# Mutating a nanobody against a PepSY-like protein

The binder, a nanobody, covered a surface of β-strands and adjoining loops on a beta-lactamase-inhibitor-like PepSY-like domain-containing protein from Bacteroidota. All structures and effects on binding were computed from predicted models of the interface, and none was measured.

Target: MIVAFHLNHLINLKYLAMKKVLYLAVLLISLSATATTPPEISEKVIKAFNETFTEAENVSWQELDNSCQADFKVSEMRVRATYDNDGNLLKTTKYYGEKDLPSNIIAKLKIKYAGKQISGVTEIVTESDIAYHIVLKDEKNWYWVESTPYGSLTLTQKLKRGEPRASGF

Starting nanobody: EVQLQESGGGLVQAGGSLRLSCAASGRTDDIDYMGWFRQAPGKEREFVAEIKLSDGSTYYADSVKGRFTISRDNAKNTVYLQMNSLKPEDTAVYYCAAWDDWYKTILYWGQGTQVTVSS

A model of the two together, with the target as the first chain:
Amino acid sequence: MIVAFHLNHLINLKYLAMKKVLYLAVLLISLSATATTPPEISEKVIKAFNETFTEAENVSWQELDNSCQADFKVSEMRVRATYDNDGNLLKTTKYYGEKDLPSNIIAKLKIKYAGKQISGVTEIVTESDIAYHIVLKDEKNWYWVESTPYGSLTLTQKLKRGEPRASGF
Amino acid sequence: EVQLQESGGGLVQAGGSLRLSCAASGRTDDIDYMGWFRQAPGKEREFVAEIKLSDGSTYYADSVKGRFTISRDNAKNTVYLQMNSLKPEDTAVYYCAAWDDWYKTILYWGQGTQVTVSS
């Protein structure tokens, strides 16, 4: 287990990390000599983000041409929030498992894809739409299925599974 | 977003070799693996090889073990597929892919490069 080492908390020196006792404050502020300056994120965006995502952990910001994004965690869920520079939330992307998928979608998946395990979900919310991208698996294949909020399912990709391995393809 | 650009495909006689390259650009911090898939006419796209970007560990489909080798450059922005002892059955469009270690919901594809192995 490598605790994904919430990068915003600790730093990534491999064998020094193993001997933390030696390295208490190790991942040195001298890293600041090589560290990139954080993106310039407007006060409006930061305020809107903090008001909306009060339990966010491990927040990492990136600037885009006319927007910015926060990558963070809420409990086990990975979340990406995209804002315009005026603090309006343009898009929220959430990555989670079967337990957080709406029950009407689960029910239709169990009918149409009986015997297949739900491996993961990406939920994308914009101003005008909500879409669910679902990965299913059985012993032989991976399946990518898109769902509307109403449970209209479309198979978009199917890949043959190989032998068990680190990535699980 | 990540963009993947393949190169190195072509026509080769059976028993020959080719080396494919895939350069990743964009927000590569979000990917944990890169690898290769292939799709022959009338078949489903199938896994060929993968490399884990953090530690360089590799995995291969049984059909290519011992003949193909995946590797990466030191910066982890480019991966290679060395294909040796090619067979006509290896004829396919080869796709580079990049994905996350979580649910594979982050899964990017290149445009594909044609490999044709003549008998």

Numbering runs sequentially along each chain and follows no antibody scheme. Each variant was compared with its parent, the best design at that point. Mutated residues belong to the binder and their contacts to the target; other binder residues are identified as such.

## 1. Y103T

In the starting design, CDR3 residue Tyr103 lay against the target's Tyr96, Ser119 and Gly120. The prediction was that Y103T weakened binding, and it was dropped. The model could not place the variant with confidence, so any explanation is tentative, but threonine may have been too small to replace the ring.

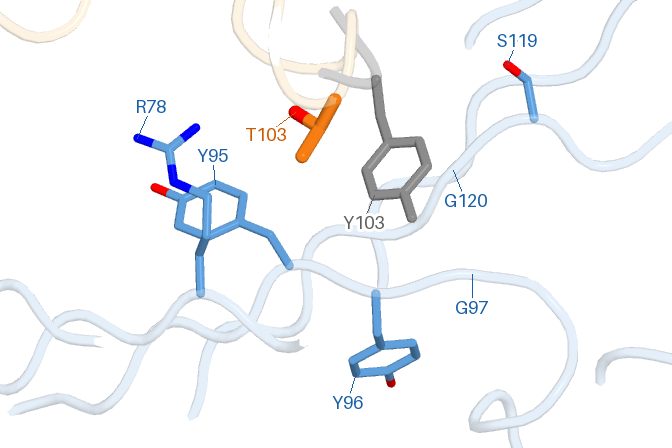
Y103T, laid onto the parent's pose, near target Tyr96, Ser119 and Gly120 (old side chain gray, new orange, target residues blue). Throughout, dashed lines are the polar contacts of just the one model drawn; the text counts only contacts that most of the models share.

## 2. Y33W and Y103F

Y33W enlarged a CDR1 ring that touched Ser167, while Y103F removed the hydroxyl from the ring beside Tyr96, Ser119 and Gly120. Calculations indicated that the pair strongly favored complex formation, and this variant became the parent.

The binder shifted on the target. Trp33 reached both Ala166 and Ser167, Phe103 settled against Arg80, Thr93, Lys94 and Tyr95, and binder Trp102 gained a backbone hydrogen bond to Arg78. A nonpolar ring plausibly suited Tyr95 and the aliphatic parts of its neighbors, although neither mutation could be credited alone.

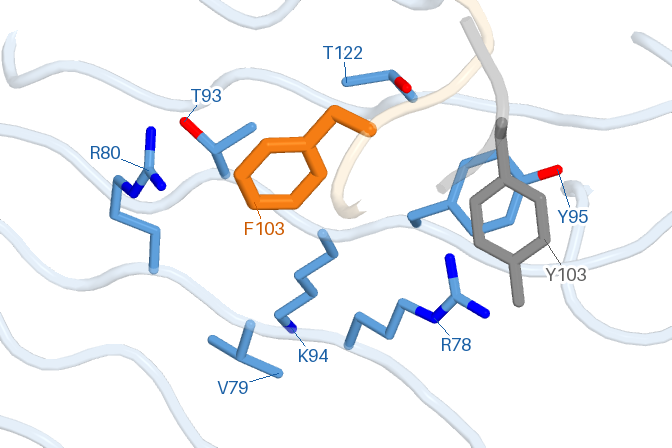
Y103F near target Arg80, Thr93, Lys94 and Tyr95, with the old binder laid onto the new pose.

## 3. I106L

Ile106 in CDR3 contacted Thr122 and His133. The I106L variant showed greatly reduced predicted binding and was discarded. Leucine kept only Thr122, and the binder's framework lost the salt bridge from Glu44 to Lys158 and the backbone hydrogen bond from Arg45 to Lys160. The two side chains are isomers, so isoleucine's β-branched shape may have helped seat the loop.

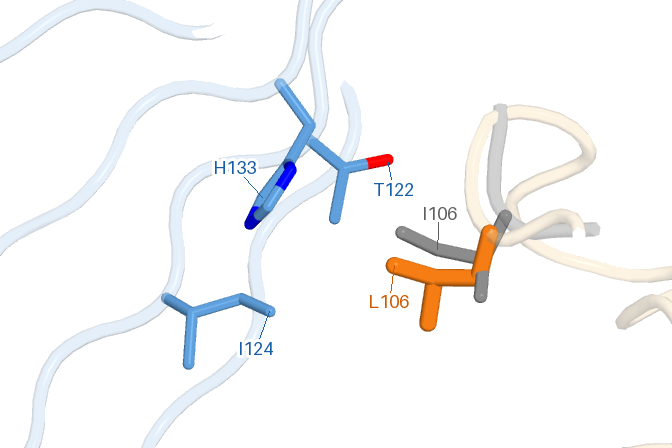
I106L beside target Thr122, Ile124 and His133.

## 4. R27K

Arg27 in CDR1 only grazed Leu64 and Gln69. With R27K, the target was expected to be held about as tightly, so the parent stayed. Lysine brushed the same residues, consistent with a peripheral site where either positive side chain served.

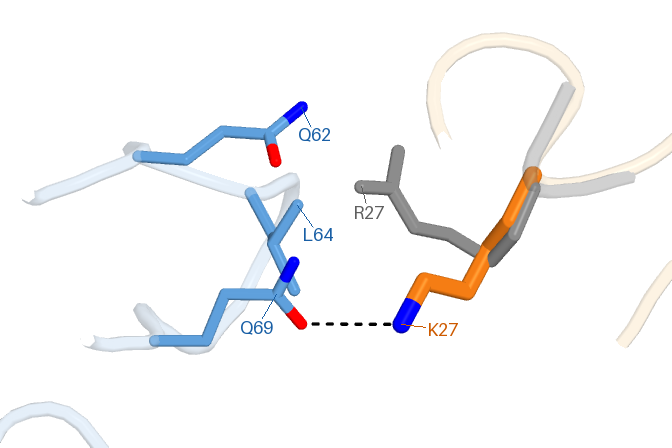
R27K near target Gln62, Leu64 and Gln69.

## 5. F103L and L107I

These CDR3 mutations replaced Phe103, which rested on Arg80, Thr93, Lys94 and Tyr95, and Leu107, which touched Trp144 and Phe169. The forecast was that together they left binding essentially unchanged, and neither was kept. Ile107 retained both aromatic partners, while Leu103 retained only Arg80 and Thr93. A new contact between binder Trp102 and Arg80 may have partly compensated.

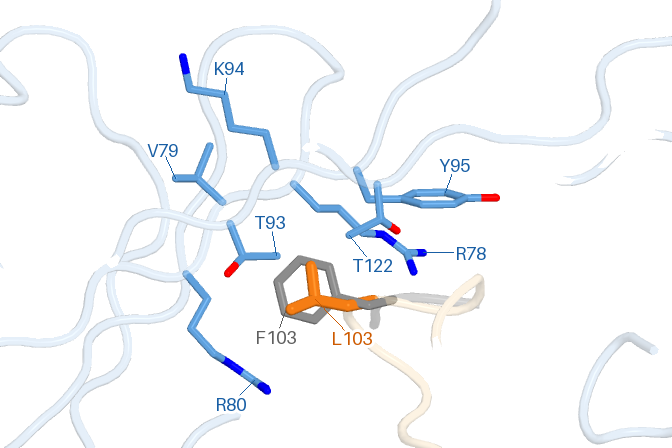
F103L near target Arg80, Thr93, Lys94 and Tyr95.

## 6. W33T

Trp33 covered Ala166 and Ser167 in the target's C-terminal loop. Calculations indicated that W33T disfavored complex formation, and tryptophan was retained. Threonine made no lasting contact, and binder Glu50 lost its salt bridge to Arg165. A large ring probably helped hold this loop against the binder.

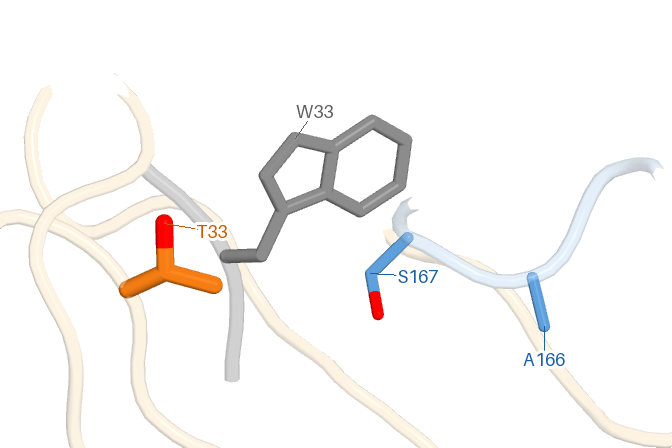
W33T beside target Ala166 and Ser167.

## 7. L107I

L107I was next made alone, at the leucine touching Trp144 and Phe169. The variant showed little change in predicted binding and was not carried forward. Isoleucine kept Trp144 but not Phe169, suggesting that either branched hydrophobic residue was adequate here.

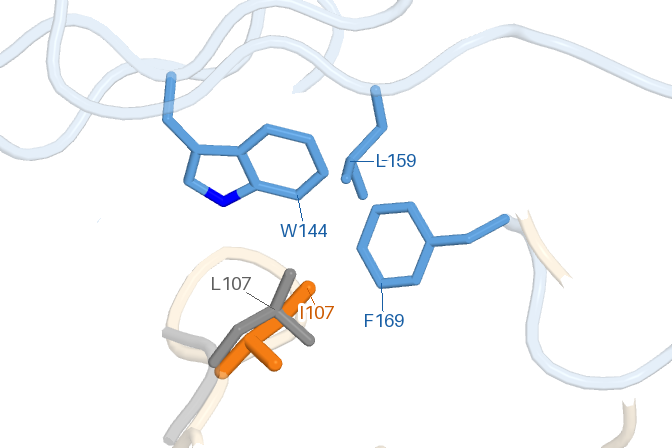
L107I near target Trp144, Leu159 and Phe169.

## 8. W102I

Trp102 in CDR3 spread across Asp71, Phe72, Lys73 and Arg78, and its backbone hydrogen-bonded to Arg78. Were W102I adopted, the target would be held far more weakly according to the model, so it was set aside. Isoleucine touched only Arg78 and Tyr95, the binder moved, and the framework bonds to Lys158 and Lys160 disappeared. The broad indole, well suited to lying along lysine and arginine side chains, probably anchored the pose.

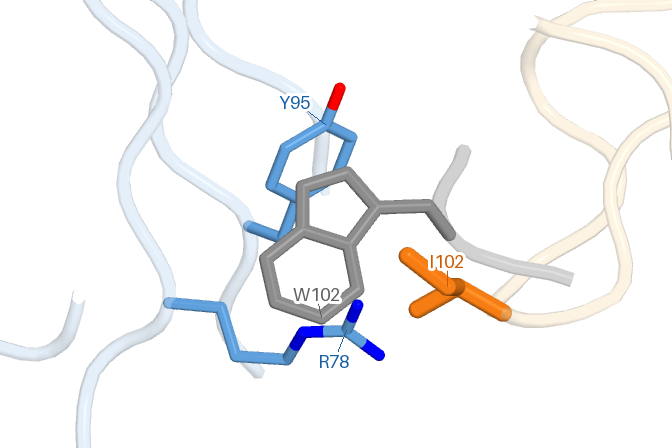
W102I near target Arg78 and Tyr95, with the old binder laid onto the new pose.

## 9. K104P

Lys104 in CDR3 touched Tyr95 and sat near the like-charged Arg78. The prediction was that K104P strengthened binding, and the variant became the parent. Proline kept Tyr95 and added Phe169, although binder Trp99 lost its own Phe169 contact. Relief of charge repulsion and a stiffer loop were both plausible causes.

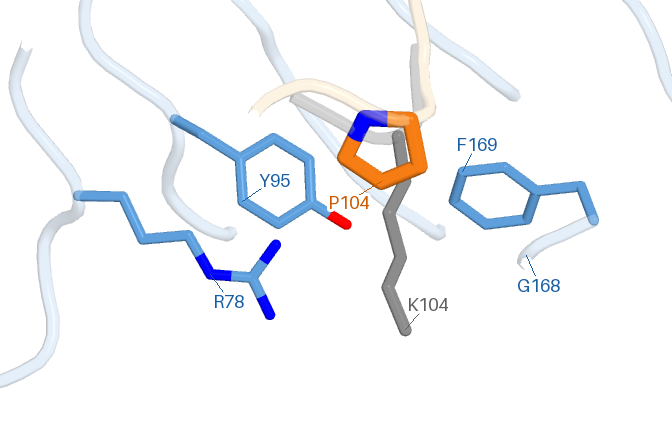
K104P among target Arg78, Tyr95 and Phe169.

## 10. R27K and D30G

In the new parent, CDR1 residues Arg27 and Asp30 both hydrogen-bonded to Gln69, and Asp30 formed a salt bridge with Arg80. Calculations indicated that R27K with D30G was roughly neutral toward complex formation, and the parent was retained. Neither replacement made a persistent contact. These polar bonds apparently contributed little, perhaps because water competes well at the edge of an interface.

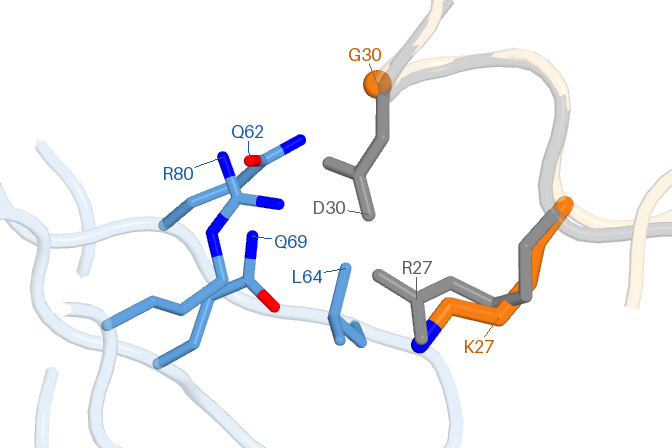
R27K and D30G near target Gln62, Leu64, Gln69 and Arg80.

## 11. T105Y

Thr105 in CDR3 contacted Tyr95, Gly120, Val135 and Phe169, with a hydrogen bond to Thr122 and another from its backbone to Trp144. The T105Y variant showed improved predicted binding and became the parent. Tyrosine gave up the Thr122 bond but kept the other contacts, reached Trp142 and hydrogen-bonded to Ser119. Its ring likely filled this largely hydrophobic site more completely while its hydroxyl found a polar partner.

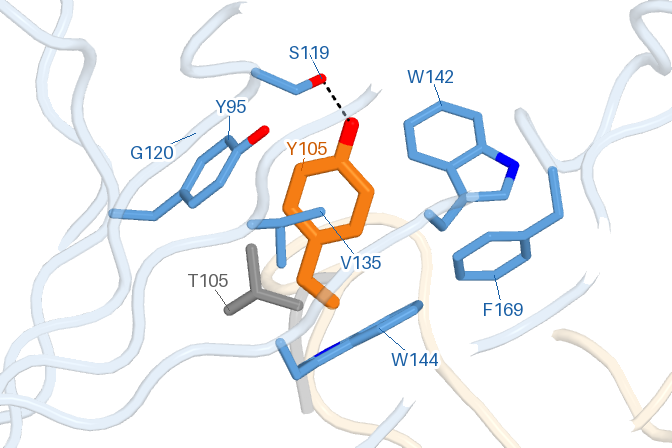
T105Y among target Tyr95, Ser119, Val135, Trp142, Trp144 and Phe169.

## 12. F103W

Phe103 now contacted Arg78 as well as Arg80, Thr93, Lys94 and Tyr95. With F103W, the target was expected to be held more weakly, and phenylalanine stayed. Tryptophan kept all these partners and added Val79, but binder Trp102 lost its hydrogen bond to the Val79 backbone. The larger ring may have crowded its neighbor.

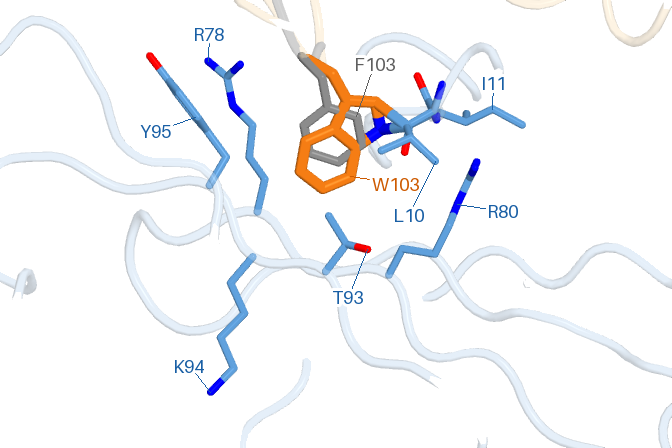
F103W near target Arg78, Arg80, Thr93 and Tyr95, with the old binder laid onto the new pose.

## 13. F103L

F103L, this time alone, replaced the same ring between Arg78, Arg80 and Tyr95. The forecast was that it greatly weakened binding, and it was rejected. Leucine found no stable contact, and binder Tyr105 lost its bond to Ser119. Leucine had been tolerated in variant 5, before Pro104 and Tyr105 were introduced, so the remodeled loop may have depended more on phenylalanine.

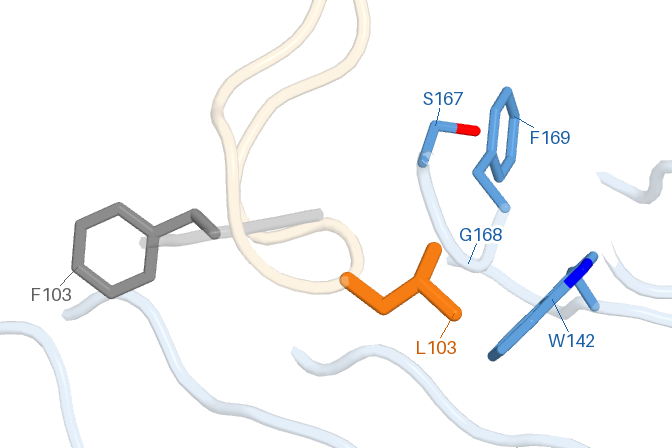
F103L with target Trp142, Ser167, Gly168 and Phe169, the old binder laid onto the new pose.

## 14. F103E and Y105L

F103E put a negative charge in place of the ring near Arg78 and Arg80, and Y105L replaced the ring spanning Tyr95, Ser119, Val135 and Trp142. Calculations indicated that the pair disfavored complex formation, and neither was kept. In a shifted pose, Glu103 formed no salt bridge with the arginines and merely skimmed Ser119 and Lys137, while Leu105 touched only Trp142 and Phe169. Lost aromatic packing was a likely cause, but each mutation's share was unresolved.

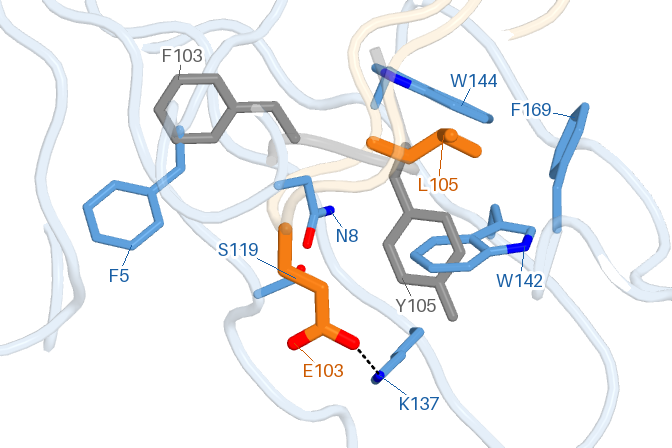
F103E and Y105L near target Ser119, Lys137, Trp142 and Phe169, with the old binder laid onto the new pose.

## 15. E50Q and Y105A

E50Q neutralized a CDR2 residue that formed a salt bridge with Arg165 and a hydrogen bond with Ser167. Y105A removed the ring that reached Ser119 and Trp142. The variant showed reduced predicted binding and was discarded. Gln50 made only glancing contact with the target loop, and Ala105 retained just Phe169 and the backbone bond to Trp144. Either loss could have accounted for the result.

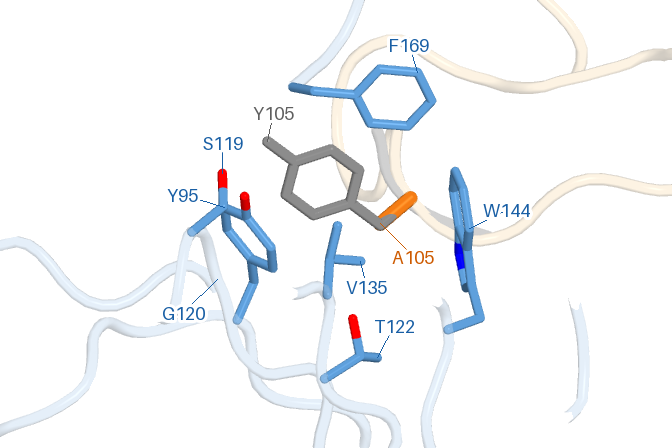
Y105A near target Tyr95, Ser119, Val135, Trp144 and Phe169.

## What the predictions favor

The best design was variant 11, carrying Y33W, Y103F, K104P and T105Y. It had a confidently modeled interface and was predicted to bind far better than the starting nanobody.

Final nanobody: EVQLQESGGGLVQAGGSLRLSCAASGRTDDIDWMGWFRQAPGKEREFVAEIKLSDGSTYYADSVKGRFTISRDNAKNTVYLQMNSLKPEDTAVYYCAAWDDWFPYILYWGQGTQVTVSS

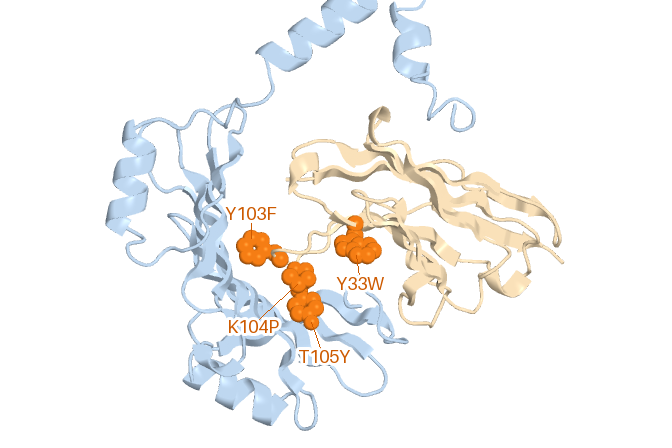
The final complex, with the target pale blue, the binder pale orange and side chains that differ from the start as orange spheres.

The predictions favored an aromatic CDR3 laid across the target's strands. Binder position 102 called for tryptophan along Lys73 and Arg78, position 103 for phenylalanine against Arg80 and Tyr95, and position 105 for tyrosine reaching Ser119 and Trp142. Proline was preferred to lysine at 104, and isoleucine to leucine at 106.

Outside CDR3, a large ring at binder position 33 suited the target's C-terminal loop. Binder Glu44 and Glu50 paired with target Lys158 and Arg165, though neither was tested alone. Binder positions 27, 30 and 107 tolerated the changes tried.

The models argued against shrinking the rings at 33 and 102, placing a positive charge at 104 near target Arg78, or making 103 either smaller or bulkier in the final loop.